The binder covered a surface of the Eubacterium phage tail assembly protein where largely hydrophobic helices, bearing an exposed glutamate, lay beside loops rich in aspartate. The binder was a nanobody of 126 residues, numbered here sequentially rather than by an antibody scheme. All structures and binding outcomes were predicted in silico from a model of the interface, not measured.

Target sequence: MSKIIDITNKLAFEDNPRLKIKDTELEIDATAENMLKVMGLVSDRPTAKDVEELCKIIFTDDSKEKLSKMKLSFSDYQKVVMAAVELASGNDDADKNSGE

Starting binder, the first reference: QVQLVETGGGLVQPGGSLRLSCTASGFDFGSYAMRWVRQAPGKGLEWLSGITAYLDRTTYADSVKGRFTISRDNAKNTLYLQMNSLQPDDTAVYFCAAESVLESMRLPGLRSFQYWGQGTQVTVSS

Folding the sequences together gives this model.
Amino acid sequence: MSKIIDITNKLAFEDNPRLKIKDTELEIDATAENMLKVMGLVSDRPTAKDVEELCKIIFTDDSKEKLSKMKLSFSDYQKVVMAAVELASGNDDADKNSGE
Amino acid sequence: QVQLVETGGGLVQPGGSLRLSCTASGFDFGSYAMRWVRQAPGKGLEWLSGITAYLDRTTYADSVKGRFTISRDNAKNTLYLQMNSLQPDDTAVYFCAAESVLESMRLPGLRSFQYWGQGTQVTVSS
């Protein structure tokens, strides 16, 4: 015999977020598995290798191809990847008491 | 060396407006979430507003929502707080603070600010 506890109504079940760049949308694969890998790579001073690895994890395969075809400068590429990390982390929920 | 410098404080009458500036140096301003916090005389710190690093998403405490507007200009390394409809309760020292991307990924309530300014005084009185 096993206990079954239903927690369905405690979960949001949100769709993957998207970033728009001109006429292109990039889909972020924001699963818990991927976000755990992202947390292991994020730093205040990411290397070029870190940014490349973040890109591989955080975007869907289709979106990685779209991004590659845009041929962005390294500076812009880094901004796109870091914006995706911010969006996936839910920073807009930054709390009212974080300094308290 | 890292520096955050607040300016634009002063004495203002109730109902008046002020715009605070916070100029940053010594770090990559555009990669940090920024916050405004105040401390009224004899009180603790009160978080007021924040703006995220890459998406410029803004948040406000209920006490200032609708009256205060946070913004940033990354080209000038400057954070702003437009304060309208000021009341005596808004009298405080106002600080800007920076929060790294790594800190922004911590659970709510575990976050801390990495850099702080020295503050600017705002006094609202008749």
């Amino acid at each position: 015999m096993s206990k079954i506890i239903d927690i369905t109504n405690k979960l949001a079940f949100e769709d993957n977020p998207r970033l728009k760049i001109k006429d292109t949308e990039l889909e972020i694969d924001a699963t818990a598995e991927n976000m755990l890998k992202v947390m292991g790579l994020v730093s205040d001073r990411p290397t070029a290798k870190d940014v490349e690895e973040l890109c591989k994890i955080i975007f869907t395969d289709d979106s990685k191809e779209k991004l590659s075809k845009m041929k962005l400068s390294f500076s812009d590429y880094q901004k796109v990847v870091m914006a995706a990390v911010e969006l996936a982390s839910g920073n807009d929920d930054a709390d009212k008491n974080s300094g308290e | 060396q890292v520096q955050l410098v607040e300016t634009g404080g002063g004495l203002v009458q109730p109902g008046g407006s002020l715009r605070l500036s916070c100029t940053a140096s010594g770090f990559d301003f555009g990669s940090y979430a920024m916050r405004w916090v105040r401390q009224a005389p004899g009180k603790g710190l009160e978080w007021l507003s924040g703006i995220t690093a890459y998406l410029d998403r803004t948040t406000y405490a209920d006490s200032v929502k609708g009256r205060f507007t946070i913004s940033r200009d990354n080209a000038k390394n400057t954070l702003y707080l437009q304060m309208n409809s000021l009341q005596p309760d808004d009298t405080a020292v106002y600080f800007c603070a920076a929060e790294s991307v790594l800190e922004s990924m911590r659970l709510p309530g575990l976050r801390s600010f990495q850099y702080w300014g020295q503050g600017t005084q705002v006094t609202v009185s008749s």

At the start, the binder's CDR2 loop gathered Thr52, Tyr54 and Leu55 around target Glu86, while its Arg57 formed a salt bridge with target Asp92. In CDR3, Ser100 hydrogen-bonded to target Asp44, and Met105 lay against target Val38, Met39 and Val42. Framework Trp47 rested on target Lys96.

## Mutant 1

The binder bearing leucine 102 to glycine and methionine 105 to tyrosine was predicted to perform like the reference, which was retained. Leu102 had only grazed the target, whereas Gly102 made a backbone hydrogen bond to target Asp44. Tyr105 kept target Val42 but exchanged Val38 and Met39 for Val85 and Asn91. Gains and losses may have balanced.

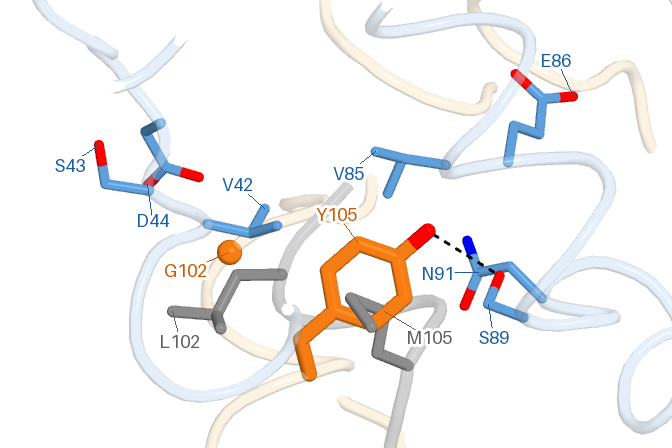
Leucine 102 to glycine and methionine 105 to tyrosine near target Val42, Asp44, Val85 and Asn91, with old side chains gray, new ones orange and target residues blue. Throughout, dashed lines are the polar contacts of just the one model drawn; a bond that most other predictions lack is treated as absent in the text.

## Mutant 2

Given arginine 35 to threonine, the mutant was expected to roughly equal the reference in binding, and it was not kept. The binder shifted and lost the arginine's faint contacts with target Ala94, Asp95 and Ser98, which had apparently contributed little.

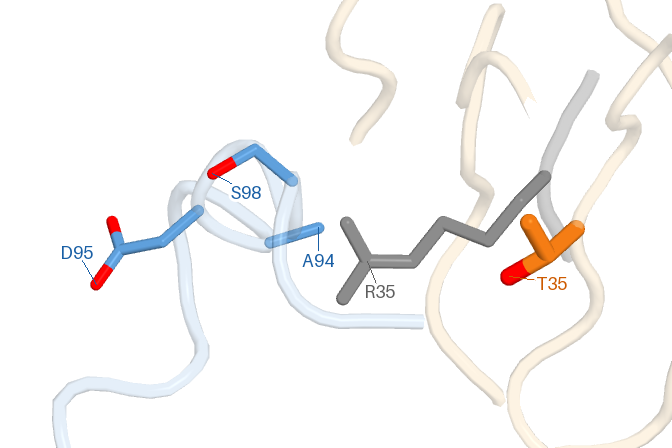
Arginine 35 to threonine, with target Ala94, Asp95 and Ser98.

## Mutant 3

Introduced together, tyrosine 54 to valine and threonine 59 to isoleucine impaired predicted binding and were dropped. Tyr54 had covered target Met82 and Ala83 and bonded through its backbone to target Glu86, while Thr59 had hardly reached the target. The mutant could not be placed reliably. Lost aromatic packing was a plausible cause, but the edits were not separated.

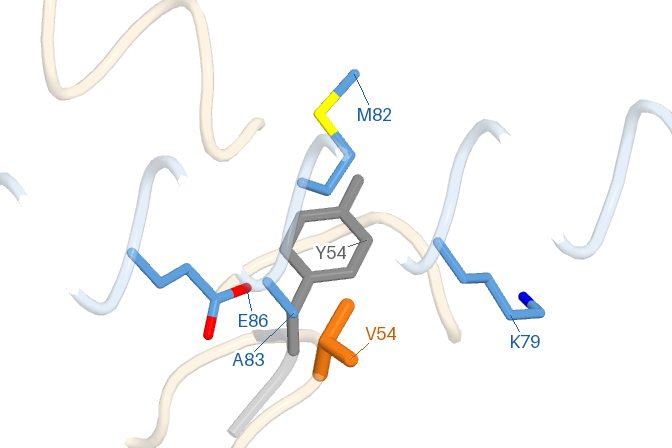
Tyrosine 54 to valine, with target Lys79, Met82, Ala83 and Glu86.

## Mutant 4

The edits arginine 35 to isoleucine and threonine 52 to serine left predicted affinity about the same, so the reference stood. Ile35 made no lasting contact, and Ser52 lacked the threonine's hydrogen bond to target Glu86. In the shifted pose, binder Tyr54 gained packing against that glutamate while binder Met105 left target Val42.

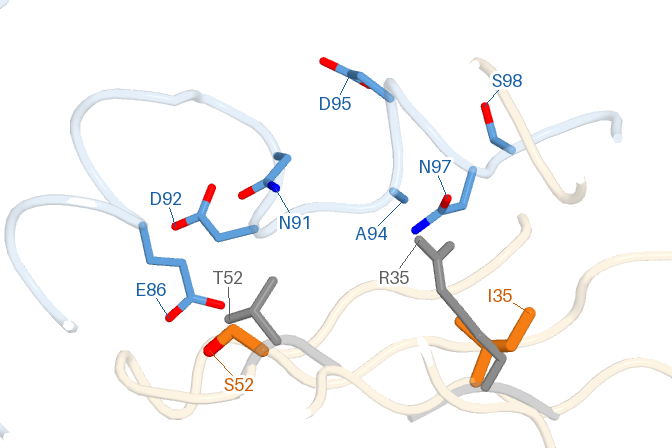
Arginine 35 to isoleucine and threonine 52 to serine, with target Glu86, Asp92 and Asp95.

## Mutant 5

Arginine 35 to methionine seemed not to matter for modelled binding and was set aside. The new side chain found no stable partner, though the binder moved and its Arg111 settled against target Lys96.

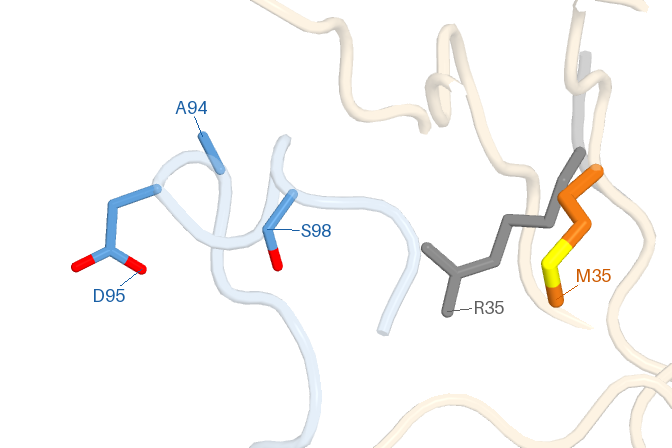
Arginine 35 to methionine beside target Ala94, Asp95 and Ser98.

## Mutant 6

Proline 108 to serine made no clear difference to predicted complex formation and was not adopted. A glancing contact with target Asp95 disappeared, as did the packing of binder Met105 on target Val42. Neither appeared essential.

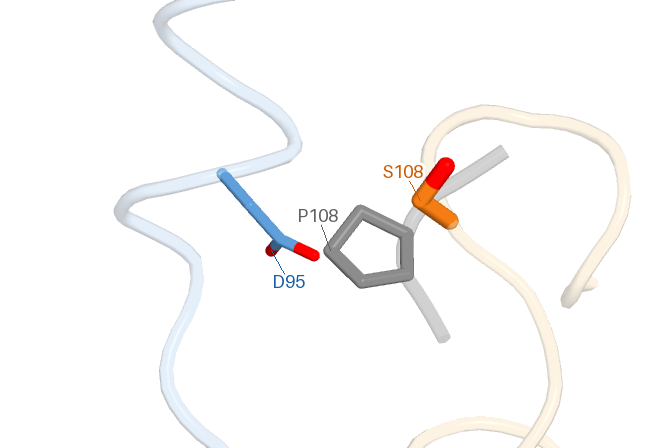
Proline 108 to serine beside target Asp95.

## Mutant 7

The binder bearing threonine 52 to serine alone outperformed the reference in the prediction and replaced it. Ser52 only brushed target Glu86, where threonine had packed and hydrogen-bonded. The pose shifted, bringing binder Tyr54 against Glu86 and giving binder Trp47 a backbone hydrogen bond to target Asn97. Binder Met105 lost target Val42, and binder Arg35 approached the like-charged target Lys96.

The smaller side chain may have allowed a better overall fit. The same edit had brought no gain in mutant 4, suggesting that replacing Arg35 there had offset it.

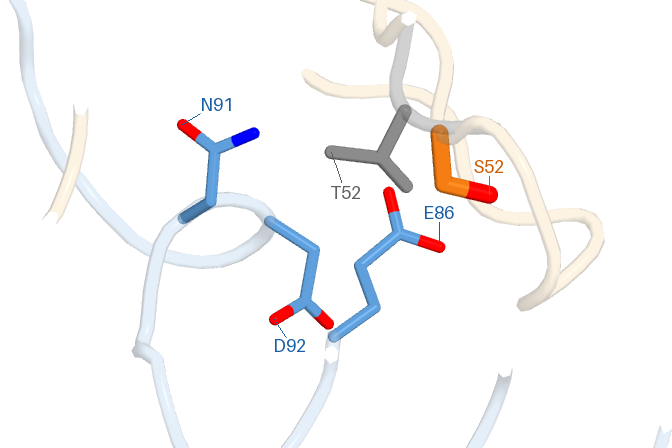
Threonine 52 to serine, with target Glu86, Asn91 and Asp92.

## Mutant 8

Given arginine 57 to lysine and glutamate 103 to arginine, the mutant was expected to surpass the reference, and both edits were carried forward. Arg57 had by now only skimmed the target, whereas Lys57 hydrogen-bonded to the backbone of target Asn91. Arg103 replaced an unengaged acid and formed a salt bridge with target Asp44. Binder Ser52 also gained a hydrogen bond to target Glu86. A better charge match may have helped, though neither edit was isolated.

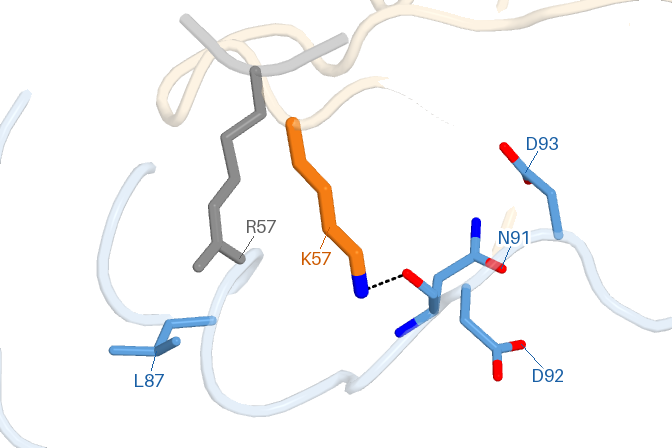
Arginine 57 to lysine, with target Leu87, Asn91, Asp92 and Asp93.

## Mutant 9

When introduced into this binder, valine 101 to isoleucine had little effect on predicted binding, and the reference stayed. The longer side chain kept target Glu86 and reached Val42. Nearby, binder contacts with target Asp44 were both made and broken, with no evident net benefit.

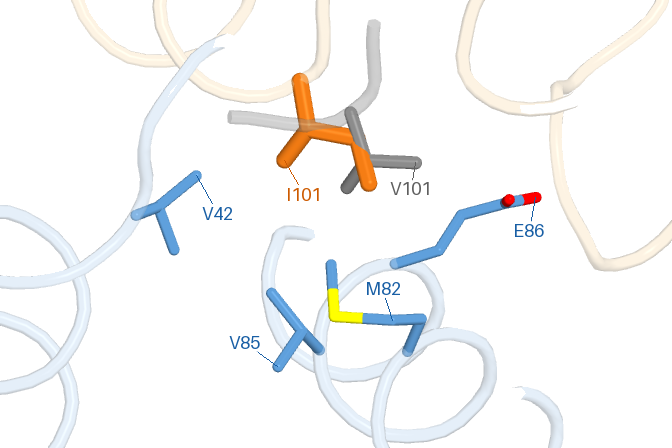
Valine 101 to isoleucine, with target Val42, Met82, Val85 and Glu86.

## Mutant 10

The edits aspartate 28 to proline and valine 101 to isoleucine boosted predicted affinity, giving a new reference. Asp28 had made no steady contact, but Pro28 lay against target Asp44 and Arg45, and its CDR1 neighbours Ser31 and Tyr32 gained hydrogen bonds to that aspartate. Ile101 met target Val85 and Glu86, while binder Lys57 lost its bond to target Asn91.

Since Ile101 alone had been neutral, the proline probably made the difference, by itself or in combination. Removing a negative charge and stiffening CDR1 could have eased its approach to target Asp44.

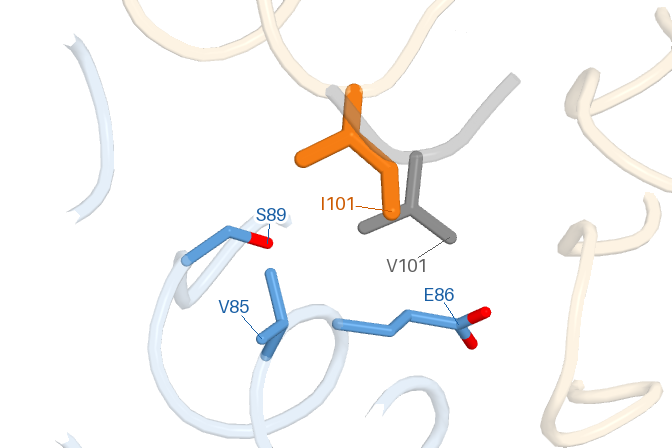
Valine 101 to isoleucine, with target Val85, Glu86 and Ser89.

## Mutant 11

Leucine 55 to phenylalanine with isoleucine 101 to tyrosine seemed to hurt modelled binding severely and was rejected. Between them, the old side chains had packed against target Ala83, Val85, Glu86 and Leu87. No dependable pose emerged for the mutant, so crowding of this helix by one or both rings remained an inference.

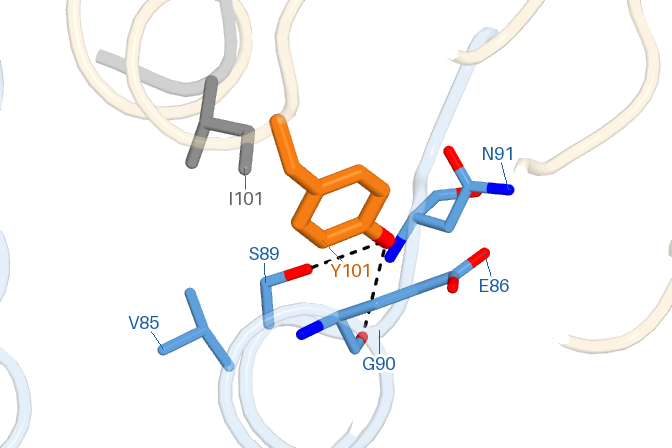
Isoleucine 101 to tyrosine, with target Val85, Glu86, Ser89 and Asn91.

## Mutant 12

For leucine 102 to aspartate and glycine 109 to leucine, the predicted consequence was a loss in complex formation, and neither was kept. Asp102 bonded to the backbone of target Asp44 but gave up the leucine's contact with target Met39. Leu109 lost the glycine's backbone hydrogen bonds to target Asp95 and Lys96, and binder Trp47 lost its hold on that loop as the pose shifted. Either an acid near an acid or bulk at position 109 could have been responsible.

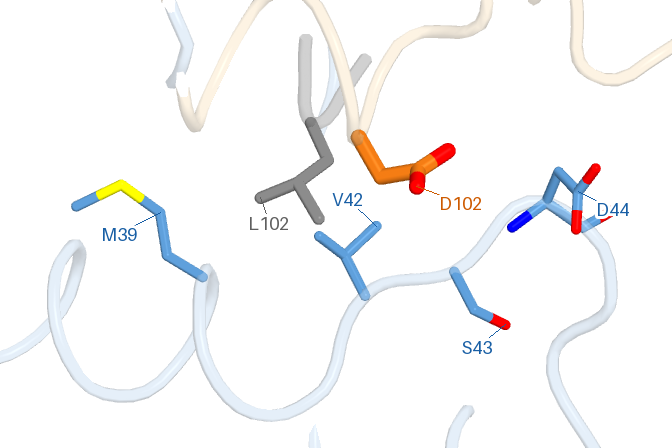
Leucine 102 to aspartate, with target Met39, Val42, Ser43 and Asp44.

## Mutant 13

The binder bearing tyrosine 54 to arginine and lysine 57 to tyrosine was predicted to underperform the reference and was discarded. Arg54 added a salt bridge to target Glu86, but binder Ser52 and Leu55 lost their hydrogen bonds to it. Tyr57, like the lysine, made only marginal contact. The new charge pair may not have repaid the disturbed network.

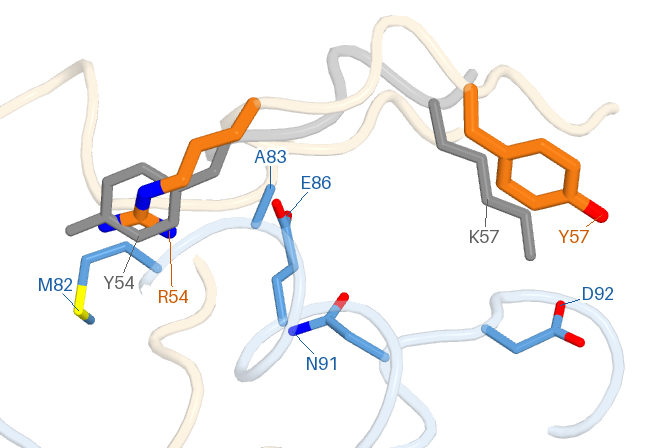
Tyrosine 54 to arginine and lysine 57 to tyrosine, with target Met82, Ala83, Glu86 and Asp92.

## Mutant 14

Given methionine 105 to leucine and glycine 109 to asparagine, the mutant was expected to fall far short of the reference, which stood. Leu105 kept target Met39 and Ser89 and added Val42. Asn109, however, lost the backbone bonds to target Asp95 and Lys96, the pose moved, and binder Trp47 parted from target Asp93 and Asn97. The resemblance to mutant 12 pointed to the missing glycine without proving it responsible.

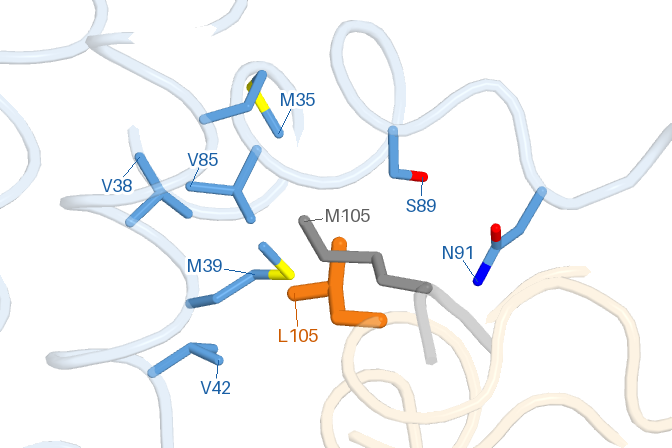
Methionine 105 to leucine, with target Met39, Val42 and Ser89.

## Mutant 15

Introduced alone, arginine 103 to glutamine improved predicted binding, and this mutant became the reference. Arg103 had no longer held its earlier salt bridge to target Asp44, and Gln103 made no steady contact either. The contacts did not explain the gain.

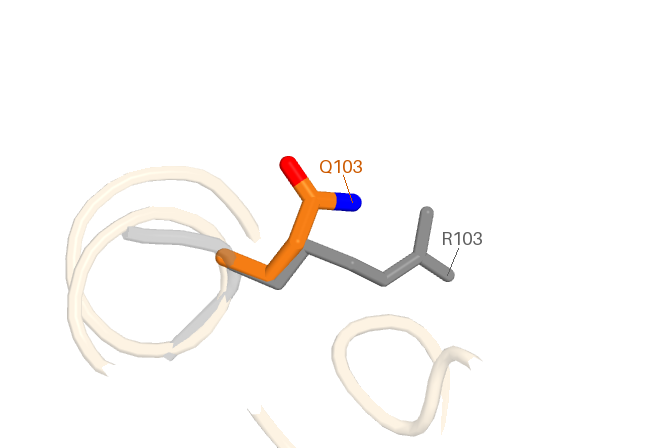
Arginine 103 to glutamine, with no target residue near enough to be drawn.

## Mutant 16

The edits serine 31 to asparagine and serine 112 to glycine sharply compromised predicted affinity and were dropped. Asn31 preserved the serine's contacts with target Asp44, and Gly112 lost only a light touch on target Lys96. Yet the binder shifted, breaking its Arg35 salt bridge to target Asp93 and its Ala53 backbone bond to target Glu86. A looser CDR3 or a bulkier CDR1 might have caused the movement.

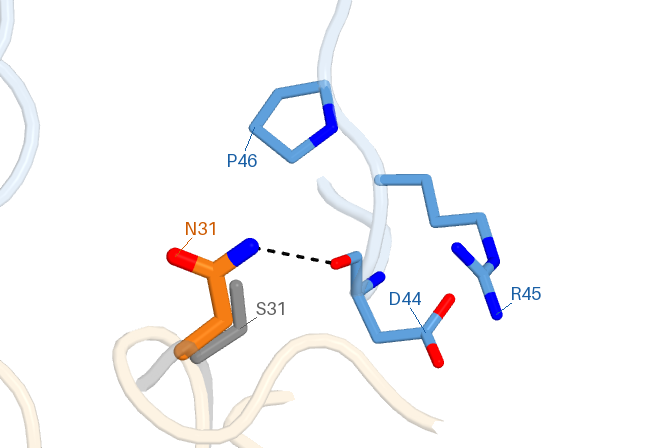
Serine 31 to asparagine, with target Asp44, Arg45 and Pro46.

## Mutant 17

Glutamate 99 to asparagine seemed to hurt computed binding and was not kept. Glu99 had formed a salt bridge with target Lys96 despite lying near target Asp93, whereas Asn99 merely grazed target Asn91. Binder Gly109 also lost its bond to target Asp95. The salt bridge was probably worth more than relief from the neighbouring repulsion.

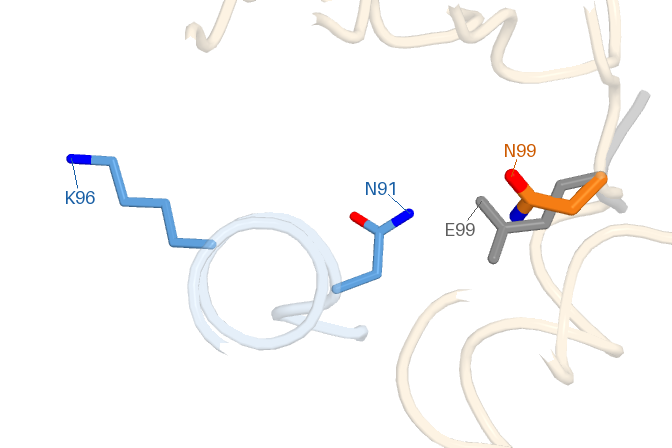
Glutamate 99 to asparagine, with target Asn91 and Lys96.

## Mutant 18

For alanine 53 to asparagine and methionine 105 to tyrosine, the prediction was a loss in complex formation, leaving the reference unchanged. Asn53 retained the backbone bond to target Glu86. Tyr105 kept target Met39 and Ser89 and added a hydrogen bond to the latter's backbone, but binder Ile101 came away from target Val85. Added bulk may have disturbed the fit, although the contacts gave only a weak explanation.

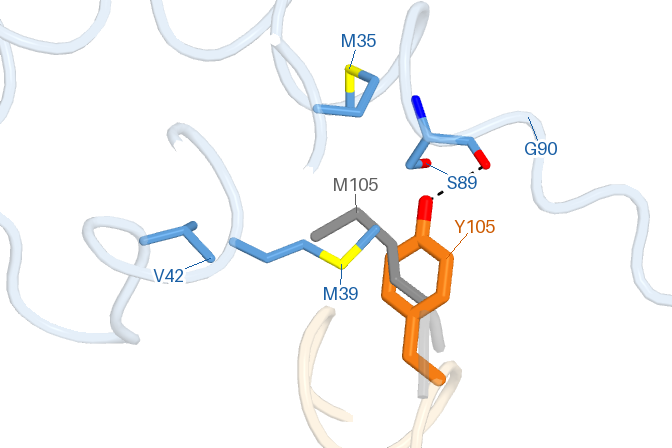
Methionine 105 to tyrosine, with target Met39, Val42 and Ser89.

## The best design

Mutant 15 was the best overall and was predicted to bind far better than the start. It carried aspartate 28 to proline, threonine 52 to serine, arginine 57 to lysine, valine 101 to isoleucine and glutamate 103 to glutamine, and its interface was modelled with confidence.

Final binder: QVQLVETGGGLVQPGGSLRLSCTASGFPFGSYAMRWVRQAPGKGLEWLSGISAYLDKTTYADSVKGRFTISRDNAKNTLYLQMNSLQPDDTAVYFCAAESILQSMRLPGLRSFQYWGQGTQVTVSS

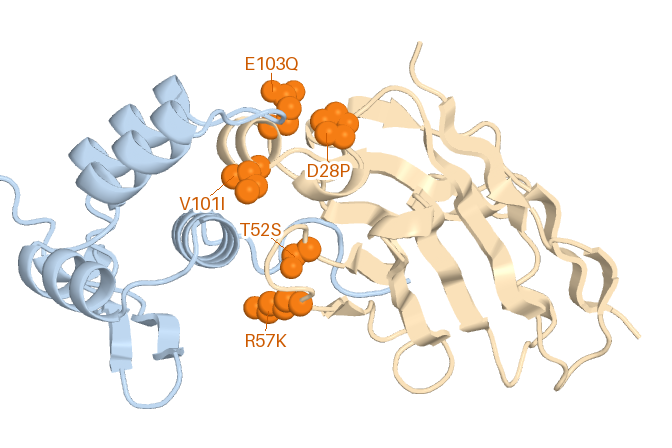
The whole final complex, with the target pale blue, the binder pale orange and side chains that differ from the start as orange spheres.

## What the predictions favored

Around target Glu86, the predictions favored a small serine at binder position 52 and backbone hydrogen bonds from positions 53 to 55. The surrounding helix was covered by the binder's aromatic Tyr54 and its aliphatic Leu55 and Ile101. Binder Leu102 and Met105 supplied hydrophobic contact at target Met39.

At target Asp44, they favored proline over aspartate at binder position 28, with hydroxyl-bearing Ser31 and Tyr32 alongside. Neutral glutamine was preferred to arginine at position 103 once the arginine had no partner. The target loop from Asp93 to Asn97 was held by the binder's aromatic Trp47, the backbone of its Gly109, and salt bridges from its Arg35 and Glu99.

The clearest thing to avoid was removing the charge at binder position 99. Paired edits also argued, less directly, against a side chain at 109, aromatic rings at 55 and 101, replacement of Tyr54, and asparagine at 31 combined with glycine at 112. An added contact was no assurance of better predicted binding when it came at the expense of the bonds around target Glu86 or Lys96.